# Designing a Minibinder for an HTH merR-Type Domain Protein: Worked Candidates

The target is the HTH merR-type domain-containing protein from Oceanibaculum indicum.

Target sequence: MAERLNYSGDPTELQKIMRQIRHWTLSDLLHTQGRKHTGTGVSRRYRHFELQKAAILRELSHYGLQIGQFEALDKWLESIGGSARWKAAEEGTRMVFIQLSWGDQMVGFNITVDAPMVASIGLDGSYMHEYDDGTVKEHKGVGVFYSSVVVNLTRLLHRLGTE

Starting binder, the first reference: MSENLIYLQYDPNATASIIKDGPGEYRVEVELAGGKPLAEEKLDHINEKVREAAKENPDLPDDHLANILGQVVAAELEEIFK

Here is the predicted structure of the unmutated complex.
């Protein structure tokens, strides 16, 4: 796992990645397989999904997230792993984005196709949408979020590879 | 068929999921701390607000609509737990 996340090949970065993986495993954010399965494909899917999760957690670790935010993120990722949008990202057929957003007491997670929702975090909680005919329409939100992080899931999973 | 497009954590009181069941079909699930359900009248109010927002934005792509719905639900949770 750690070697596949060490995109630069730097030995000092590898040690940091190994510590991160150990920390997330001990925190129950990553699950190791303790036994071989007799069913084809099942054990490989769970291992591959754990690698995909680790890649996401590593990108988000650049932003200093708290462990409780990672726990909520893990629950949500488990609910969308293997979905049509997730499979489209794996296959590279659509640009798929996941986004974390922060408010005073709230964290939001979303998954979108073709474009991220960063514009929905405008200063007043509104955003501008440009329709195919060139019309631009303002969609006012309620402004509960102040900041967000966007992950290009399709590019992240492509960087990992399929095996 | 159903997708959990938006997941909200309102720490420590509640979580909410905005689920797409089909084209233009959205619903909200809310779970309180300890796994308790939200009171039916409050959940019905949230779903009514979500339905109204969807009706007011009929021409939006699904992902943009889902984001608007997420903000509506987030605001309702803040009001409930302020």
């Amino acid at each position: 796992m750690a070697e596949r996340l060490n995109y630069s090949g730097d030995p000092t970065e590898l040690q940091k990645i190994m510590r991160q993986i150990r920390h997330w495993t001990l925190s129950d954010l990553l699950h190791t397989q303790g036994r071989k399965h007799t069913g084809t494909g099942v054990s490989r899917r769970y291992r591959h999904f754990e690698l995909q999760k680790a890649a996401i957690l590593r990108e988000l670790s650049h932003y200093g997230l708290q462990i409780g935010q990672f726990e909520a993120l893990d629950k949500w990722l488990e609910s969308i792993g293997g979905s049509a949008r997730w499979k489209a990202a794996e296959e590279g057929t659509r640009m798929v984005f996941i986004q974390l957003s922060w408010g005073d007491q709230m964290v939001g997670f979303n998954i979108t196709v073709d474009a991220p929702m960063v514009a929905s975090i405008g200063l007043d909680g509104s955003y501008m949408h440009e329709y195919d005919d060139g019309t631009v329409k303002e969609h006012k939100g309620v402004g509960v979020f102040y900041s967000s992080v966007v992950v290009n899931l399709t590019r992240l999973l492509h960087r990992l590879g399929t095996e | 068929m159903s997708e959990n497009l938006i997941y909200l954590q309102y720490d420590p009181n509640a979580t909410a999921s905005i689920i797409k069941d089909g084209p233009g079909e959205y619903r909200v699930e809310v779970e309180l701390a300890g796994g308790k359900p939200l009171a039916e009248e409050k959940l019905d109010h949230i779903n009514e607000k979500v339905r109204e927002a969807a009706k007011e934005n009929p021409d939006l792509p699904d992902d943009h609509l889902a984001n608007i719905l997420g903000q509506v639900v987030a605001a309702e949770l803040e009001e409930i737990f302020k």

Every structure and every outcome described here is computed, not measured in a laboratory.

## Q71H

Q71 sits on the binder's helix 2. In the reference it packs on the target's G141, and its side chain hydrogen-bonds to the backbone of V142. What happens when histidine, with its ring, takes the place of this slim, polar chain?

Prediction: binding is reduced, and the reference stays as it was. H71 packs on the target's V142 and F145, but the hydrogen bond is gone. Binder E3 picks up contacts with S83 and A84, which do not make up the difference. A likely reason is that a stiff ring suits this spot less well than glutamine's flexible chain.

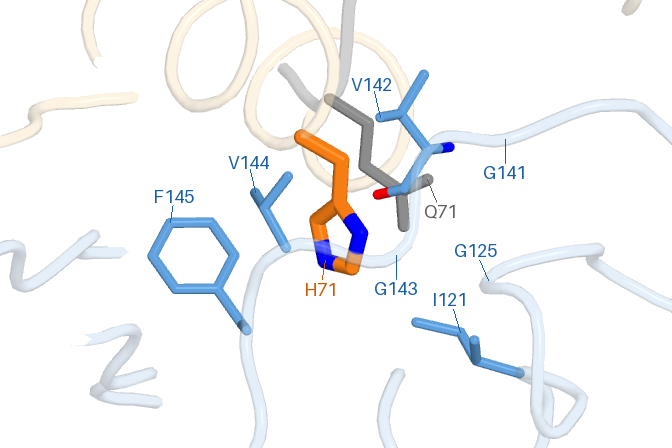
Close-up of Q71H, with the old side chain gray, the new one orange and the target's I121, G125, G141, V142, G143, V144 and F145 blue. The close-ups each come from a single predicted structure, whose polar contacts are dashed; some don't hold up in repeat predictions, and the text doesn't count them.

## L5G

L5 lies on the binder's strand 1, where it only grazes the target's W76, R85, F109, N110 and I111. With contacts this light, does it matter if the side chain is removed altogether?

Prediction: this candidate falls far below the reference, which is kept. The model no longer settles on a dependable placement, so no contacts can be read for G5. Glycine is the most flexible residue and tends to disfavor strands, which may be why so small an edit costs so much.

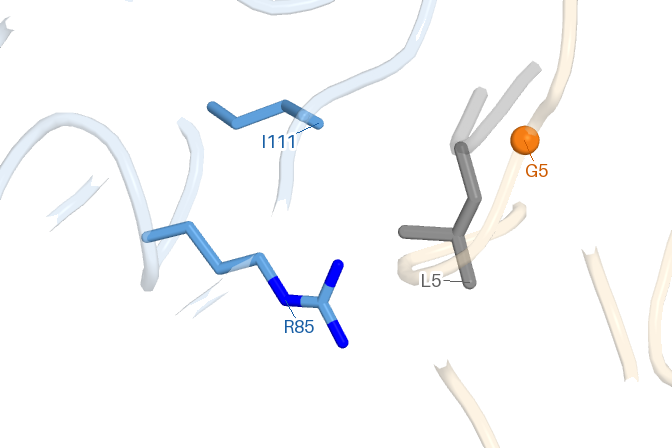
Close-up of L5G, with the target's R85 and I111 drawn.

## L5A

The same binder position, with the same light contacts, now receives alanine. Most of leucine's bulk goes, but a small side chain remains. Is that enough?

Prediction: binding is essentially unchanged, and the reference is retained. A5 brushes the target's W76 and I80, while binder A74 loses its packing on M106. The large apolar chain of leucine seems dispensable here, presumably because it was making so little contact to begin with.

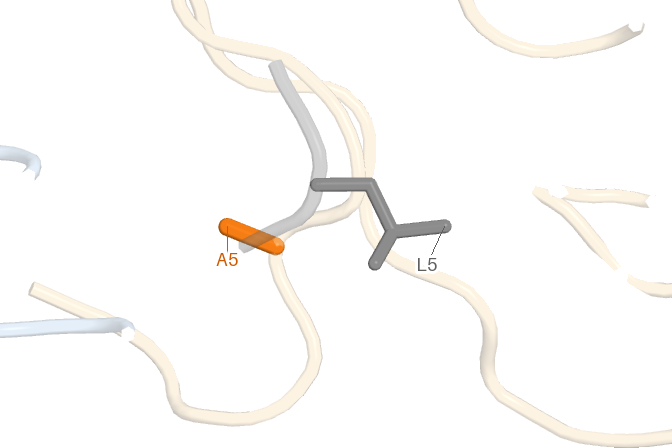
Close-up of L5A, with the old binder laid onto the new pose and no target residue close enough to be drawn.

## Y7F

Y7, also on strand 1, packs on the target's W76 and F109 and pairs with F109 backbone to backbone. Phenylalanine keeps the ring and drops the hydroxyl. Does the hydroxyl matter?

Prediction: the candidate scores level with the reference, which stays in place. F7 keeps the backbone pairing and packs on A72 and K75 as well as W76 and F109. The tyrosine hydroxyl had no evident partner on the target, so its loss is plausibly neutral.

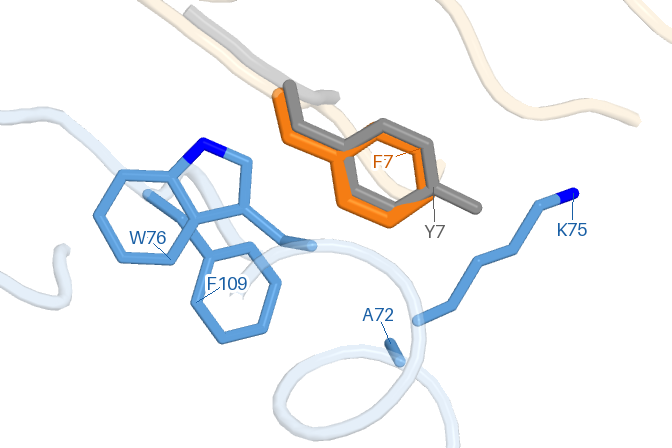
Close-up of Y7F, with the target's A72, K75, W76 and F109 drawn.

## D63A

D63, on the binder's helix 2, does three things: it forms a salt bridge with the target's R85, packs on T112, and hydrogen-bonds through its side chain to the backbone of V113. What remains if alanine replaces it?

Prediction: the replacement weakens binding, so the reference does not change. A63 still packs on T112, but the salt bridge and the hydrogen bond are both lost. Alanine has neither charge nor polar atoms in its side chain, which probably accounts for the drop.

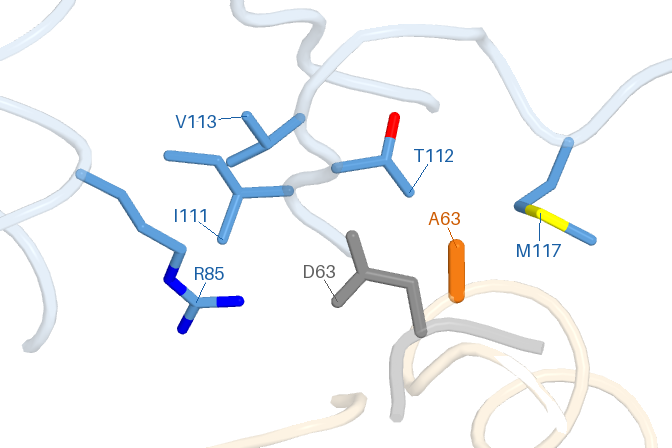
Close-up of D63A, with the target's R85, I111, T112, V113 and M117 drawn.

## Y7M

Back at position 7, the reference still carries tyrosine, packed on the target's W76 and F109 and paired with F109 through the backbone. Here a flexible, unbranched methionine replaces the ring. Can it cover the same surface?

Prediction: this candidate outperforms the reference in silico and becomes the new reference. M7 keeps the earlier contacts and adds A72. Elsewhere on the binder, L8 now packs on F145, while N67 packs on S120 and hydrogen-bonds to the backbone of I121. Methionine's apolar, flexible chain evidently suits this patch, though the contacts do not fully explain the gain.

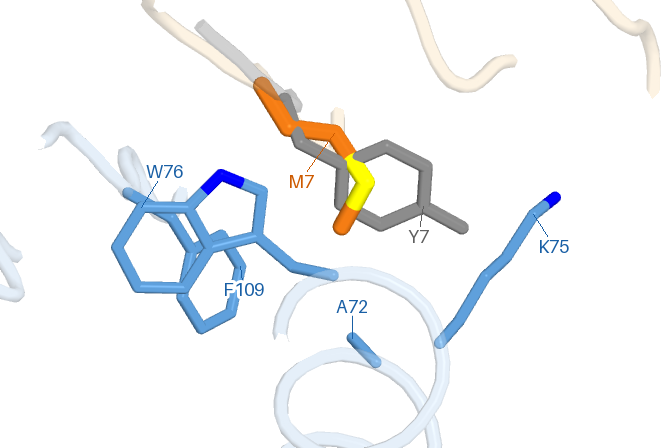
Close-up of Y7M, with the target's A72, K75, W76 and F109 drawn.

## N4K + I68F + Q71L

In the new reference, N4 on strand 1 hydrogen-bonds to the target's S79. On helix 2, I68 packs on Y127 and H139, and Q71 hydrogen-bonds to the backbone of G125. What is the net effect of a positive charge, a larger ring and an apolar chain arriving together?

Prediction: computed binding stays about where it was, and the reference is not replaced. K4 packs on W76 and S79, F68 keeps both of isoleucine's contacts, and L71 packs on G125 and F145. Gains and losses appear elsewhere too: M7 exchanges A72 for K75, and L8 loses F145. New packing may offset the lost hydrogen bonds, but the three effects cannot be separated.

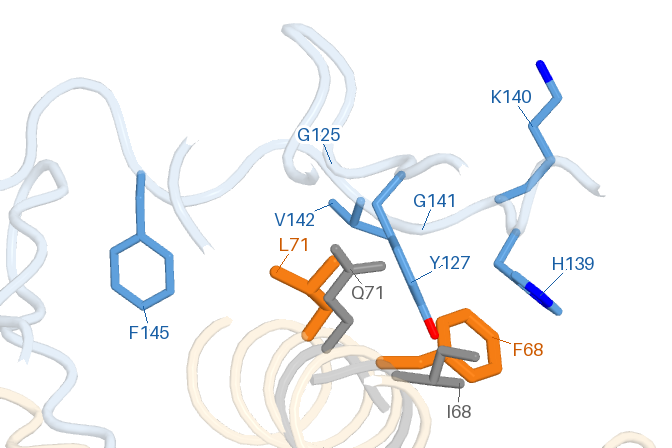
Close-up of Q71L and I68F, with the target's G125, Y127, H139, K140, G141, V142 and F145 drawn.

## L5M

In this reference, binder L5 packs on the target's R85 and pairs with I111 backbone to backbone. Does methionine, similar in size and also apolar, change anything?

Prediction: there is no real difference, and the reference is kept. M5 repeats both contacts, although M7 loses A72 and N67 loses its contacts with I121. The likeness of the two side chains is the simplest explanation.

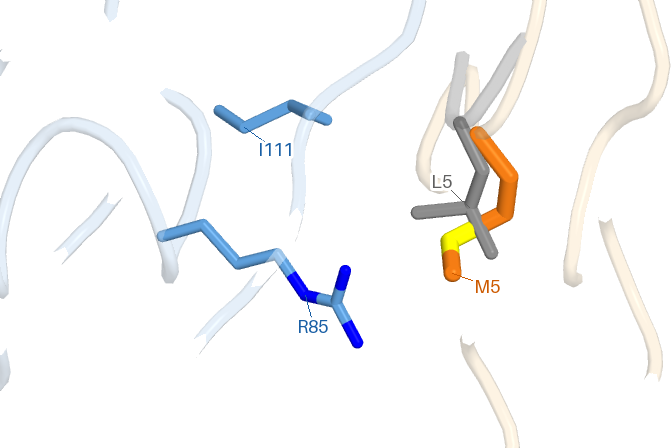
Close-up of L5M, with the target's R85 and I111 drawn.

## E3D

E3, near the start of the binder's strand 1, forms a salt bridge with the target's R85. Aspartate carries the same charge on a shorter chain. Is the charge alone sufficient?

Prediction: binding is reduced, and the reference holds. D3 merely brushes S83 and A84, and the salt bridge disappears. N4 gains packing on S79, while N67 loses its hydrogen bond to the backbone of I121. The shorter chain probably cannot bring its charge close enough to R85.

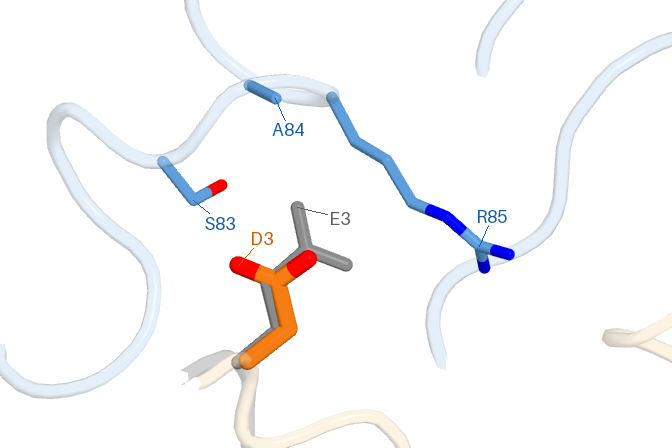
Close-up of E3D, with the target's S83, A84 and R85 drawn.

## L5F + M7F + Y10F

Three strand 1 positions become phenylalanine at once. In the reference, L5 packs on the target's R85 and pairs with the backbone of I111; M7 packs on A72, W76 and F109 and pairs with the backbone of F109; Y10 packs on Q105 and M106 and hydrogen-bonds to Q105. Do three aromatic rings help the strand?

Prediction: the candidate underperforms badly in silico, and the reference stands. F5 only skims N110, losing both earlier contacts. F7 keeps its contacts and adds K75. F10 still packs on Q105 and M106 but, without a hydroxyl, loses its hydrogen bond. Binder L8 also loses M106 and F145. Crowding at position 5 is one possible cause, but the blame cannot be divided among the three.

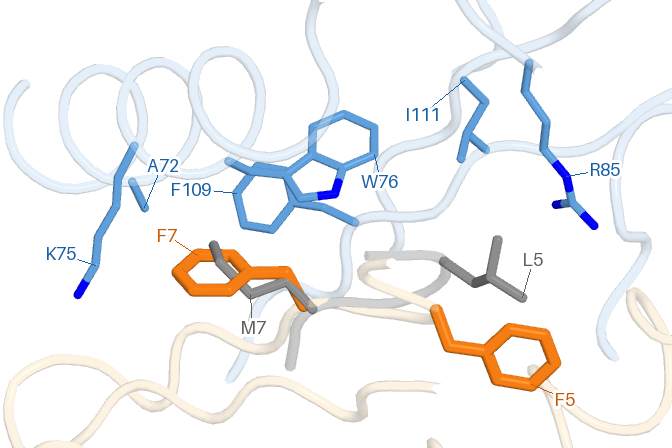
Close-up of M7F and L5F, with the target's A72, K75, W76, R85, F109 and I111 drawn.

## D11T

D11 sits in the loop after strand 1 and pairs with the target's Q105 backbone to backbone. Since that contact does not use the side chain, is threonine an even trade?

Prediction: computed binding goes down, and the reference remains. T11 packs on M106, the backbone pairing is lost, and the whole binder shifts. E3 loses its salt bridge with R85 and N4 its hydrogen bond to S79, while L5, M7 and L8 find new neighbors in W76, N110 and K75. The lost salt bridge likely contributes, though the contacts do not show why the shift occurs.

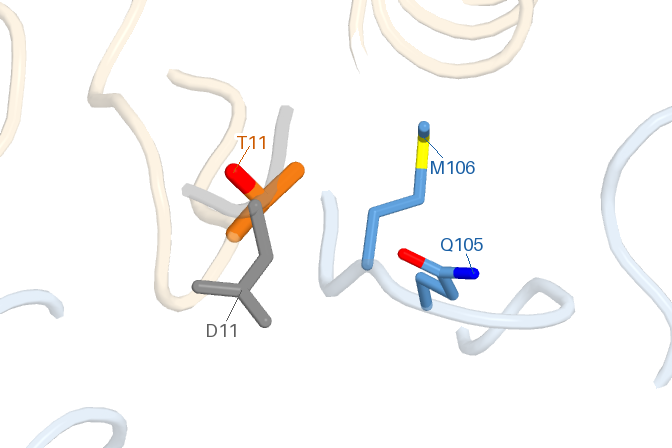
Close-up of D11T, with the target's Q105 and M106 drawn.

## N4M + E31K + N67H

In the reference, N4 hydrogen-bonds to the target's S79, E31 on the binder's strand 3 forms a salt bridge with K75, and N67 on helix 2 packs on S120 and I121 and hydrogen-bonds to the backbone of I121. What follows when all three are replaced?

Prediction: this set scores below the reference, which is unchanged. M4 only brushes W76 and S79, K31 has no steady contact, and H67 packs on M117 instead. Q71 gains contacts with G143 and F145, but L5 loses R85 and I111. Placing a positive lysine where glutamate met the positive K75 is a plausible cost, though no single edit can be singled out.

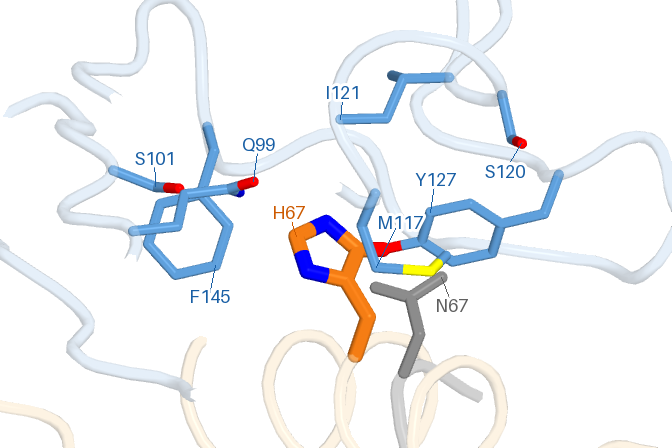
Close-up of N67H, with the target's Q99, S101, M117, S120, I121, Y127 and F145 drawn.

## I68M

I68, on helix 2, packs on the target's Y127 and H139. How does methionine, unbranched and more flexible, fare there alone?

Prediction: the replacement is predicted to weaken binding, leaving the reference in place. M68 keeps H139 but loses Y127, and neighboring N67 loses S120 and the backbone of I121. Isoleucine's more rigid, branched shape may simply hold this surface better.

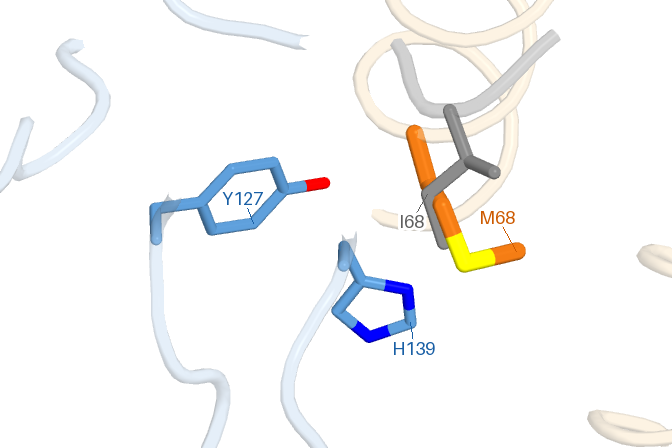
Close-up of I68M, with the target's Y127 and H139 drawn.

## I6F

I6, on strand 1, only skims the target's F109, N110 and I121. Is there room for a larger aromatic side chain?

Prediction: binding is improved, and this candidate becomes the new reference. F6 packs on G108, N110 and F145. M7 adds K75, N57 packs on H139, and the backbone of P58 hydrogen-bonds to Y131. Some contacts are lost, namely those of L5 with R85 and I111 and that of N67 with I121. The larger apolar ring probably covers surface that isoleucine left mostly untouched.

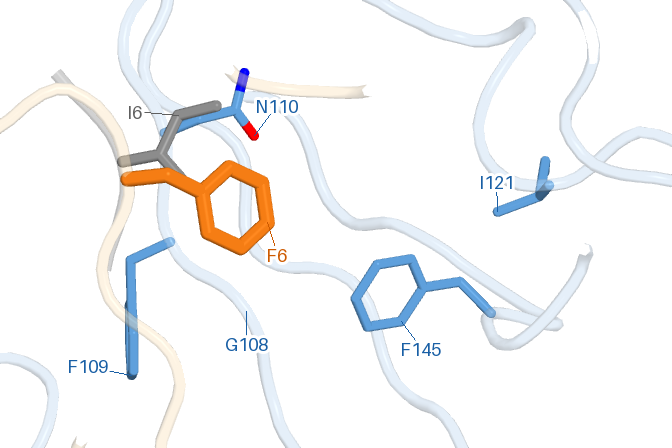
Close-up of I6F, with the target's G108, F109, N110, I121 and F145 drawn.

## L5M + M7Y + Q9V

All three positions lie on strand 1. In the current reference, L5 barely meets the target's N110; M7 packs on A72, K75, W76 and F109 and pairs with the backbone of F109; Q9 packs on A72 and pairs with the backbone of V107. What does this trio do, with tyrosine returning to position 7?

Prediction: the trio scores above the reference and is carried forward. M5 lightly touches R85 and N110, Y7 keeps every contact M7 had, and V9 keeps its pairing while packing on V107. F6 adds F109, and D11 gains a hydrogen bond from its backbone to Q105. Valine favors strands and offers V107 an apolar partner, which may help, but the gain belongs to the set.

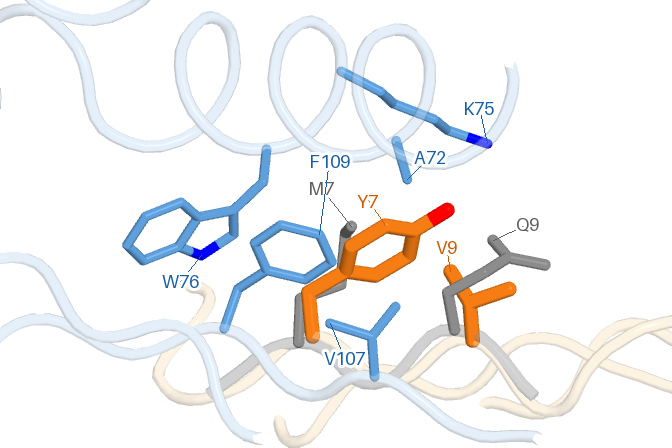
Close-up of M7Y and Q9V, with the target's A72, K75, W76, V107 and F109 drawn.

## The Final Design

The overall best is this last candidate. It differs from the starting binder by L5M, I6F and Q9V, with position 7 back to tyrosine, and its predicted binding is far better than the start's.

Final binder: MSENMFYLVYDPNATASIIKDGPGEYRVEVELAGGKPLAEEKLDHINEKVREAAKENPDLPDDHLANILGQVVAAELEEIFK

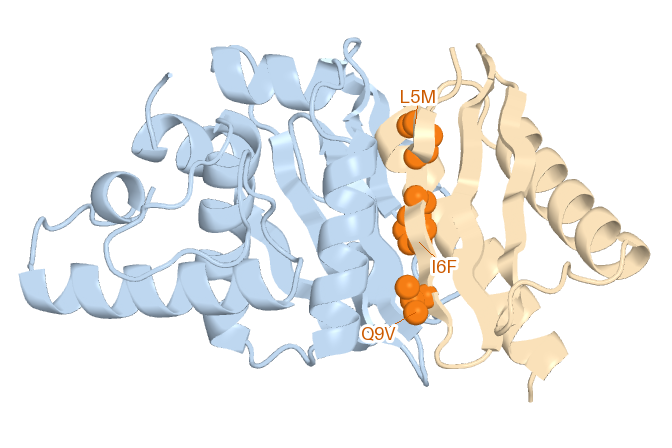
The whole final complex, with the target pale blue, the binder pale orange and the side chains that differ from the start shown as orange spheres.

## What This Target Wants from a Binder

The predictions favor a binder that lays strand 1 along the target's V107 and F109 through backbone pairing, and sets helix 2 against T112, V113, M117, H139 and the loop around V142.

On strand 1, position 3 favors glutamate, long enough to reach R85; aspartate falls short. Position 5 tolerates leucine, alanine or methionine, but glycine is best avoided, and phenylalanine is doubtful because it was modelled only within a poor trio. Position 6 favors a large aromatic. Position 7 wants a sizeable apolar or aromatic side chain against W76 and F109, with no settled choice: methionine beats tyrosine in the first reference, yet tyrosine returns within a successful trio. Valine at position 9 looks promising, with the same caveat about shared credit. Aspartate at position 11 is worth keeping.

On helix 2, position 63 favors aspartate, whose acid group can serve R85 or the backbone of V113. Position 68 favors isoleucine over methionine; phenylalanine is tolerated in combination. Position 71 favors a flexible chain over histidine, and in the final model its glutamine hydrogen-bonds to the backbones of G125, V142 and G143.

As for charge, acidic groups suit the neighborhood of R85, and putting a positive charge near K75 is a risk, though that was modelled only in company. Negative charge is less welcome near D104, where the final binder's E78 already sits close by and may be worth revisiting.